Target, a DUF4219 domain-containing protein from Ophiocordyceps polyrhachis-furcata BCC 54312 (possibly a single domain of it): MGRDFEVSREKYSFAKLSGSGNYTHWALRMDSLLIREKLQGALGSIAHNKSEDALALIRLQLEDGPLTQIMHLRSAKEAWDKLKDLYNPGYAL

Starting binder, a nanobody (VHH) of 122 residues: QVQLQESGGGLVQAGGSLRLSCAASGNLSRNNVMGWYRQAPGKEREFVASISTDGRTYYADSVKGRFTISRDNAKNTVYLQMNSLKPEDTAVYYCAVEDPDDDDPSRVSIYWGQGTQVTVSS

A model of the two together, with the target as the first chain:
């Protein structure tokens, strides 16, 4: 009974980004994780000194499709902006 | 090419305020990002704050609530209002402009200013 309520890293686990269908909720949760890890500022500049750490964390939260779309990018900001461009339903030409 | 002109650094007592400015000249994309970095003696350059043309801002945790970044898009000028300054804020502050290519936004040029010294005495 007590083991069912054990606090673990699962409370910080959320569905990986799979596409436009879950982008909005994924982005909110991913932003919150980056804030908790003190990495959210890496989304503000390609030259941020924690960009590699933030990028690694973002990649871990992506399904293979979204991961393939950003795997060539070298900064967290570039990856974040690309994922928004590709999957945010509110973005139009 | 983009050229940056910084101003506003100096010496101030702890608890005081300074306002940094950086004007960018040249052609910038409409989706550019302007910002500030700092480098204290013996440390790596670190991010302070940034602002995009649409007004989205980011701050380092160490400056949130004390520093405010703003920009005047008509002048391509970024400002950093630094309040409640601490000796730990002592550093050379660098203006930076990140200018994505309009045809290929994944290609981003970054331009750096020469730096301006901020010294906060205790």
């Amino acid at each position: 009974m007590g083991r069912d309520f054990e606090v673990s890293r699962e409370k910080y686990s959320f569905a990986k980004l799979s596409g436009s269908g879950n982008y909005t909720h994924w982005a909110l949760r991913m932003d919150s994780l980056l804030i908790r890890e003190k990495l959210q500022g890496a989304l503000g500049s390609i030259a941020h000194n924690k960009s590699e750490d933030a990028l690694a964390l973002i990649r871990l939260q992506l399904e293979d499709g979204p991961l393939t779309q950003i795997m060539h990018l070298r900064s967290a900001k570039e990856a974040w902006d690309k994922l928004k461009d590709l999957y945010n339903p509110g973005y139009a030409l | 090419q983009v050229q940056l002109q910084e101003s506003g650094g100096g010496l101030v007592q702890a608890g005081g305020s300074l306002r940094l400015s950086c004007a960018a000249s040249g052609n910038l994309s409409r989706n550019n990002v302007m910002g500030w970095y700092r480098q204290a003696p013996g440390k790596e350059r670190e991010f302070v704050a940034s602002i995009s043309t649409d007004g989205r801002t980011y701050y380092a945790d160490s400056v949130k609530g004390r520093f405010t970044i703003s920009r005047d898009n008509a002048k391509n000028t970024v400002y950093l209002q630094m309040n409640s300054l601490k000796p730990e804020d002592t550093a050379v502050y660098y203006c930076a402009v990140e200018d994505p290519d309009d045809d290929d936004p994944s290609r981003v040029s970054i331009y750096w200013g020469q730096g301006t010294q901020v010294t906060v005495s205790s």

The site centres on the target stretch from Lys38 to Asn49, where a helix carrying Gln40, Gly41, Leu43 and Gly44 runs into a loop at Ser45. Nearby lie the target's His72 and Leu73 and a charged helical surface from Lys77 to Asp85. Residues are numbered sequentially along each chain, without an antibody numbering scheme. All structures here are models, and every effect on binding is an estimate that no experiment has checked.

In the starting design, the binder's framework residues Tyr37, Phe47 and Trp112 cover the target loop. From CDR2, Ser50 hydrogen-bonds to the backbone of target Gly44 and Tyr58 lies against the helix. From CDR3, Glu98 hydrogen-bonds to target Ser45 and the backbone of Ile46.

The first candidate, V33L+R56K, underperforms the starting design in silico by a wide margin. Binder Val33 in CDR1 only grazes target Gly44 and Lys77, and Arg56 in CDR2 has no stable partner. The mutant has no reliably modelled binding position, so there are no new contacts to read. A longer leucine may crowd the target, but the two mutations cannot be separated.

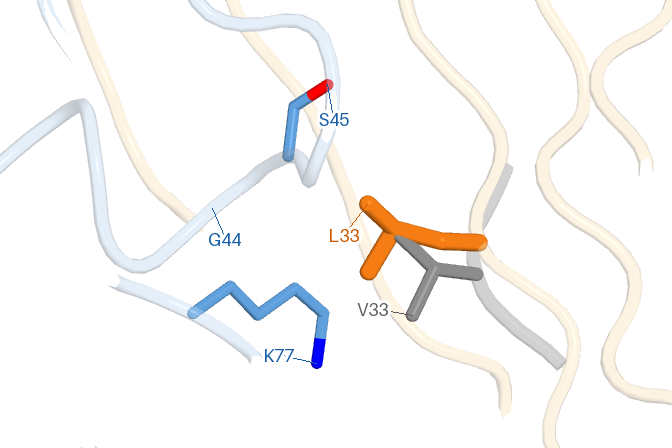
V33L beside target Gly44, Ser45 and Lys77, with the old side chain in gray, the new one in orange and the target's residues in blue. Here and below, any dashes link polar atoms that lie close in one sampled model; only those that persist from model to model count as bonds in the text.

N31R+V108T brings a large predicted gain and becomes the best design so far. In CDR1, Asn31 has no lasting contact, whereas arginine reaches target Asp85 and forms a salt bridge. In CDR3, Thr108 rests on target Ile46 just as the similarly shaped valine does, and binder Tyr37 now also packs against target Ser45. The new charge pair is the likeliest explanation, although neither mutation is tried alone.

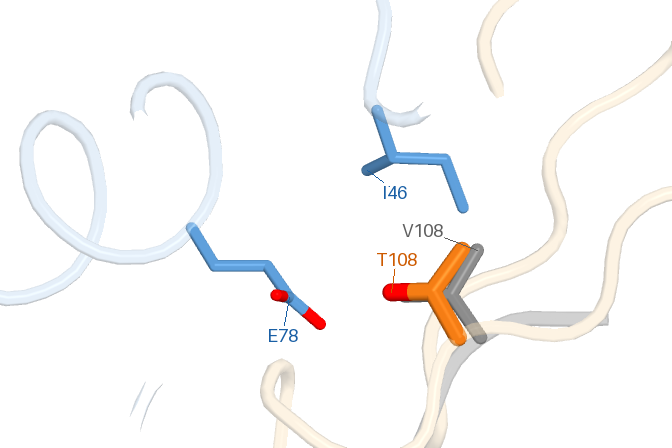
V108T with target Ile46 and Glu78.

With S50Y+P105Y, the result is a large predicted loss. Ser50 in CDR2 supplies the hydrogen bond to the target's Gly44 backbone, while Pro105 in CDR3 just brushes target Asp85. With both tyrosines in place, the model finds no dependable pose. A ring may fit poorly where serine sits so close to the target's main chain, and removing proline may also loosen CDR3.

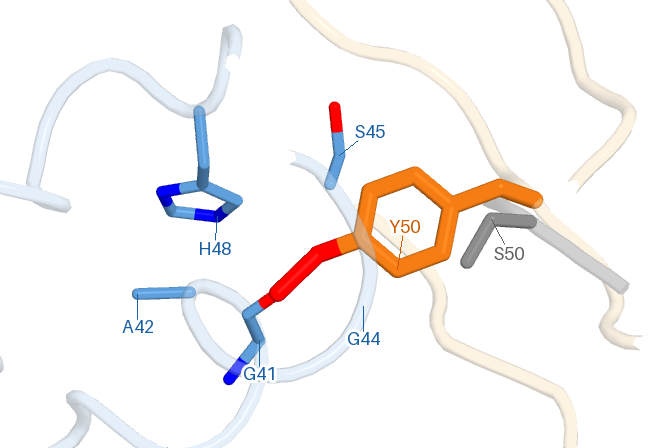
S50Y among target Gly41, Ala42, Gly44, Ser45 and His48.

S50A+R107K also falls far below the best design so far in silico. Alanine lacks the hydroxyl that Ser50 offers to target Gly44. Lysine keeps the charge of CDR3 Arg107, which makes only glancing contact with target Glu78. The binding position again becomes uncertain. Alanine adds no bulk, so the missing hydrogen bond is a plausible cause, though R107K may contribute.

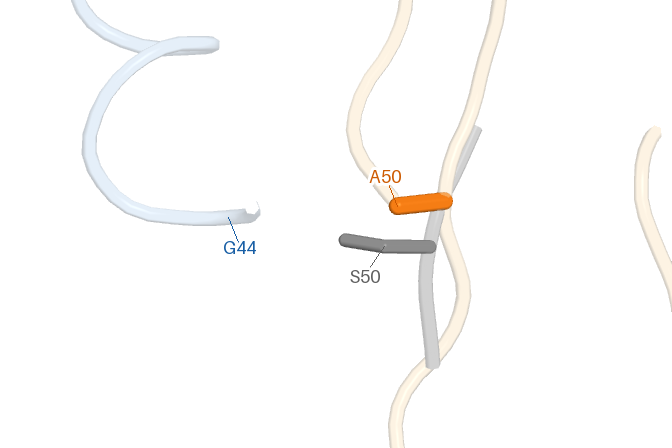
S50A next to target Gly44.

V33T outperforms the best design so far in silico and takes its place, with N31R+V108T retained. Where valine hardly meets the target, threonine packs against target Lys77. Elsewhere, binder Glu98 gains a salt bridge to that same lysine, Phe47 settles on target Gly44, and Asp104 hydrogen-bonds to target His72. Threonine keeps valine's branched shape but swaps a methyl for a hydroxyl, which probably suits a spot beside a charge pair.

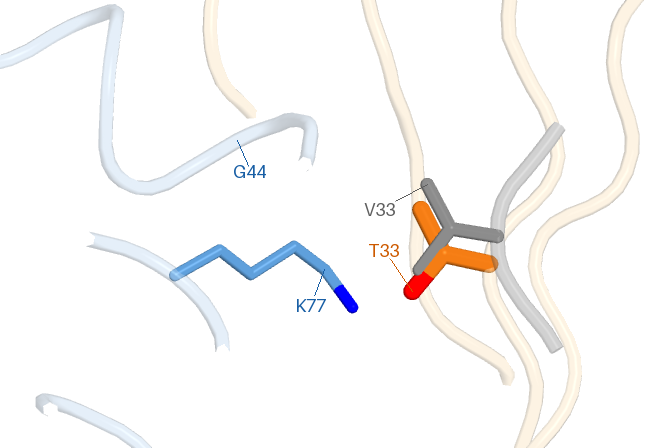
V33T with target Gly44 and Lys77.

The candidate I110Q gives a large predicted loss. Ile110 in CDR3 packs on target Ile46, and glutamine still does, but it presents a flexible, polar side chain to a hydrophobic partner. Binder Arg31 loses the hydrogen bond and packing it has with target Tyr91 in the best design so far, and Asp104 lets go of target His72. These distant changes suggest that position 110 helps set how the whole binder sits.

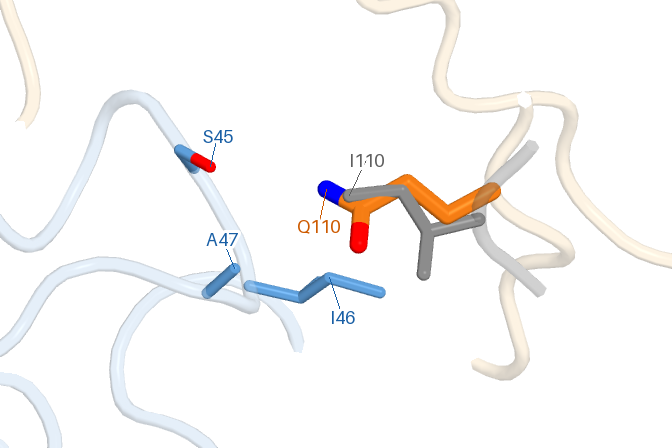
I110Q near target Ser45, Ile46 and Ala47.

S50F+S106K underperforms heavily in silico. Phe50 lies against target Gly44 and Ser45 but cannot make serine's hydrogen bond. In CDR3, Ser106 touches target Leu73 and hydrogen-bonds to Lys82, whereas Lys106 keeps only the Leu73 contact, perhaps repelled by the like charge. Binder Thr33 picks up a hydrogen bond to the target's Gly44 backbone, and Asp61 meets target Lys38. However, the contacts that arrived with V33T at binder Phe47, Glu98 and Asp104 all disappear. Either mutation could be responsible.

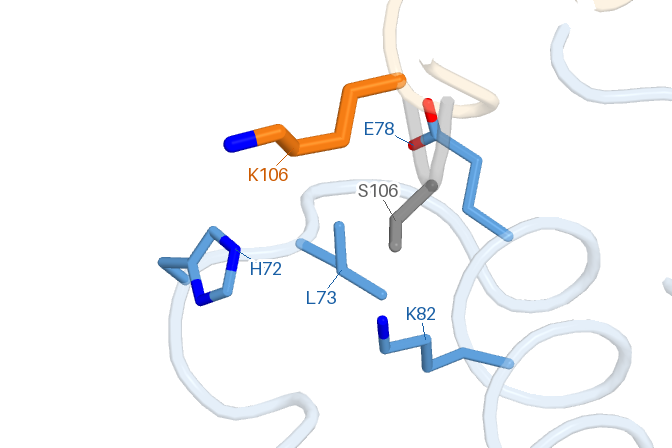
S106K with target His72, Leu73, Glu78 and Lys82.

For I110L, the outcome is a predicted loss, milder than with glutamine. Leucine is about as hydrophobic as isoleucine but branches farther from the backbone, and it only skims target Ile46 and Ala47. Binder Asp104 loses its bond to target His72, and Ser106 loses its packing on target Leu73 and its bond to Lys82. Shape therefore seems to matter at position 110, as well as hydrophobicity.

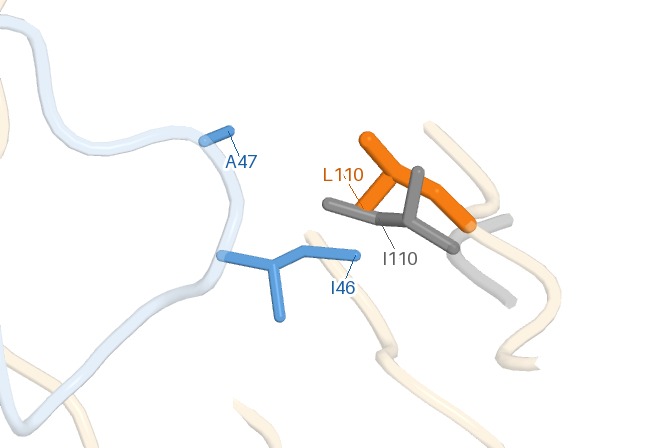
I110L beside target Ile46 and Ala47.

R56L+Y58F performs about the same in silico and is not carried forward. Binder Arg56 sits near the like charge of target Lys84; leucine removes that pairing but finds no contact of its own. Phe58 covers target Gln40, Leu43 and Gly44 as tyrosine does, while binder Phe47 slips off Gly44. The hydroxyl of Tyr58 appears dispensable, unless the two mutations offset each other.

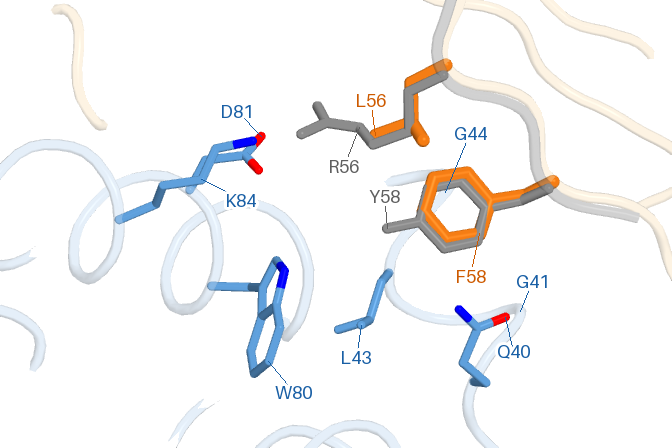
R56L+Y58F with target Gln40, Leu43, Gly44, Trp80, Asp81 and Lys84.

T33S+Y58F underperforms the best design so far in silico. Ser33 trades threonine's packing on target Lys77 for a hydrogen bond to it, and Phe58 keeps the ring's contacts while adding target Gly41. In CDR3, Asp104 parts from target His72 and Ser106 from target Lys82. Since Y58F appears tolerated in the previous candidate, suspicion falls on the missing methyl at position 33, though this is an inference.

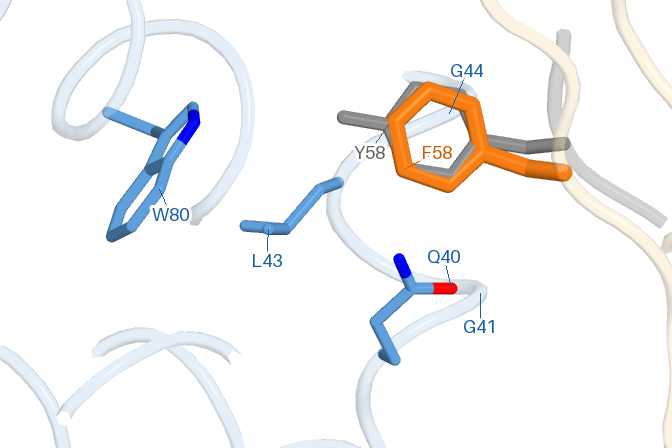
Y58F against target Gln40, Gly41, Leu43, Gly44 and Trp80.

A large predicted loss follows Y58F+E98W. Binder Glu98 ties parts of the site together, hydrogen-bonding to target Ser45 and the Ile46 backbone while pairing with Lys77. Tryptophan is bulky and uncharged and cannot reproduce that network, and the mutant cannot be placed on the target with confidence. Given the earlier results with Phe58, E98W is the more probable cause.

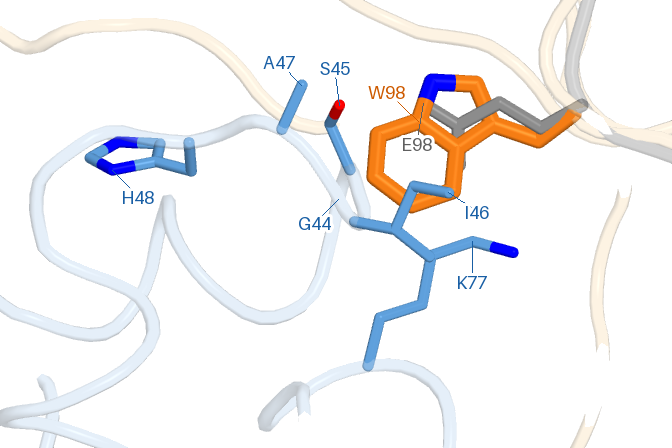
E98W laid onto the earlier design's pose, with target Ser45, Ile46, Ala47, His48 and Lys77.

Y58L+S106G performs far worse in silico. Leu58 reaches only target Gly44, giving up the ring's contacts with Gln40 and Leu43. Gly106 has no hydroxyl for target Lys82 and makes only faint contact with Leu73, Glu78 and Lys82. Binder Arg31 also loses its salt bridge to target Asp85. Both mutations strip away contact surface, and their shares of the loss are unknown.

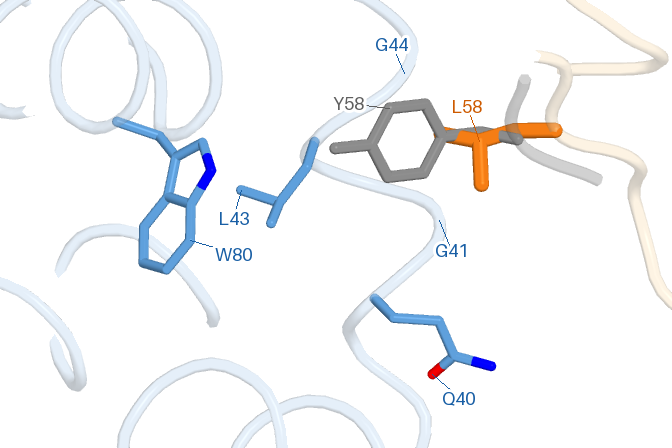
Y58L with target Gln40, Gly41, Leu43, Gly44 and Trp80.

Y59D leaves predicted binding essentially unchanged, and the best design so far stands. Although it neighbours Tyr58 in CDR2, position 59 has no consistent contact with the target as either tyrosine or aspartate. That probably explains why so different a side chain has so little effect.

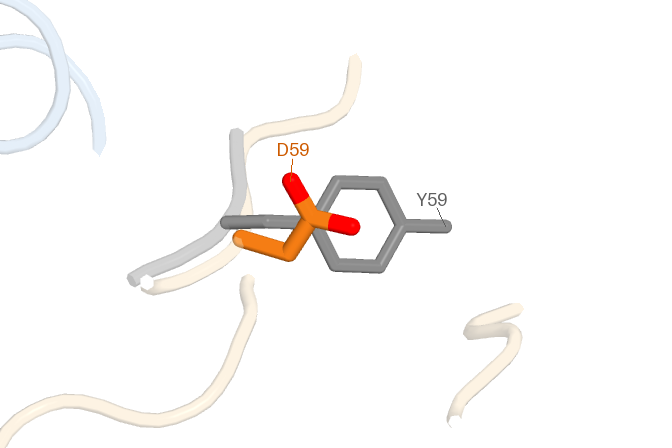
Y59D, with no target residue close enough to be drawn.

S52K+T57A comes out about level in silico and is not kept. Neither original CDR2 residue engages the target steadily, and nor does Ala57. Lys52 forms a salt bridge with target Asp81, and binder Asp61 gains contact with target Lys38. Meanwhile, CDR3 loses the hydrogen bonds from Asp104 to target His72 and from Ser106 to target Lys82, along with the packing of Arg107 on target Leu73. The gains and losses may simply cancel.

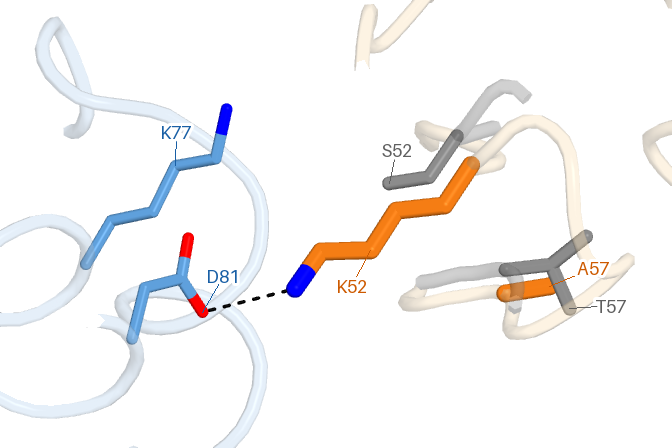
S52K+T57A with target Lys77 and Asp81.

The candidate S50N shows a large predicted loss. Asparagine preserves the hydrogen bond to the target's Gly44 backbone, yet binder Arg31 comes away from both target Asp85 and Tyr91. The local contact does not explain the result. One possibility is that the larger amide shifts the binder, which would mean that position 50 needs serine's small size as well as its hydrogen bond.

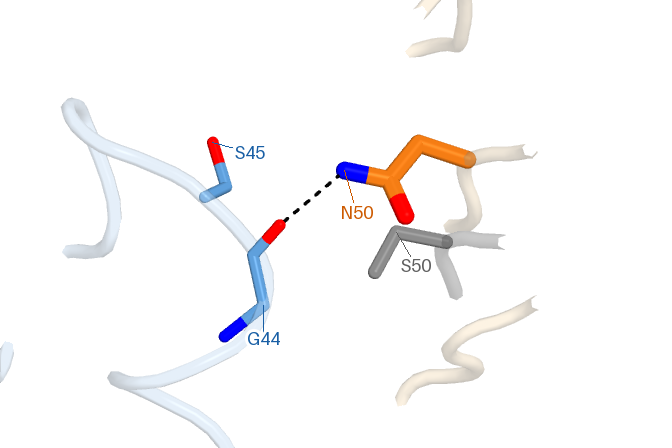
S50N beside target Gly44 and Ser45.

Y58Q underperforms by a wide margin in silico. Tyr58 lays a flat ring over target Gln40, Leu43 and Gly44, and with glutamine the model settles on no trustworthy pose. Glycine leaves the helix backbone exposed, a surface that a rigid ring probably covers better than a flexible amide. This single mutation supports the hint from the phenylalanine and leucine candidates that the ring matters.

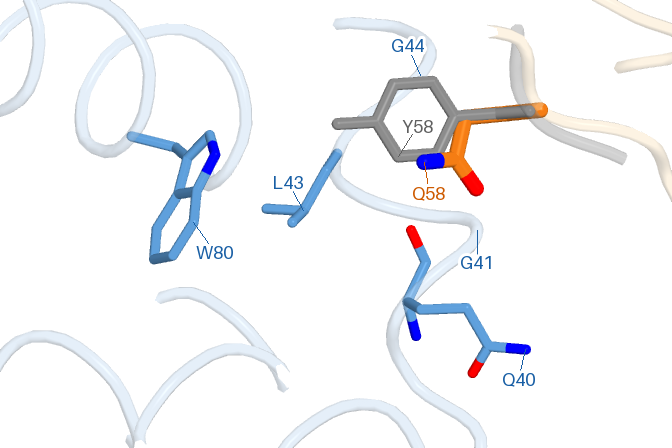
Y58Q with target Gln40, Gly41, Leu43, Gly44 and Trp80.

The best design overall is N31R+V33T+V108T, which far outperforms the starting design in silico and has a confidently modelled interface: QVQLQESGGGLVQAGGSLRLSCAASGNLSRRNTMGWYRQAPGKEREFVASISTDGRTYYADSVKGRFTISRDNAKNTVYLQMNSLKPEDTAVYYCAVEDPDDDDPSRTSIYWGQGTQVTVSS

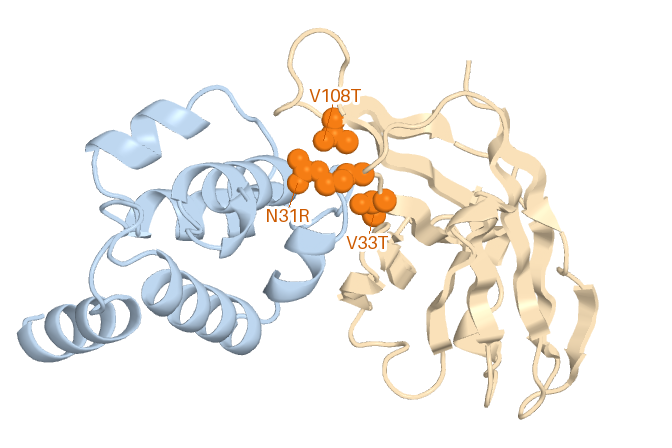
The whole final complex, with the target in pale blue, the binder in pale orange and the side chains that differ from the start as orange spheres.

Against the target stretch from Gln40 to His48, the predictions favor a close fit: an aromatic ring at binder position 58, a small serine at 50 bonding to the Gly44 backbone, and a branched isoleucine at 110 on Ile46. Binder Tyr37, Phe47 and Trp112 complete this surface, though they are never varied. Toward the target's charged helix, the predictions favor complementary and polar side chains: Glu98 linking the target loop to Lys77, threonine at 33 against that lysine, and Arg31, introduced together with Thr108, reaching Asp85 and Tyr91. The binder's CDR3 extends the interface, with Asp104 on target His72, Ser106 on Leu73 and Lys82, and Arg107 and Thr108 on Glu78.

The predictions argue against replacing binder Ser50 or Ile110, even conservatively, and against removing the ring at 58. From paired mutations only, they also argue against bulk at 98, leucine or serine at 33, and lysine or glycine at 106. Binder positions 52, 56, 57 and 59 appear more tolerant, but they yield no predicted gain here, even when a new salt bridge forms at the apparent expense of the CDR3 contacts.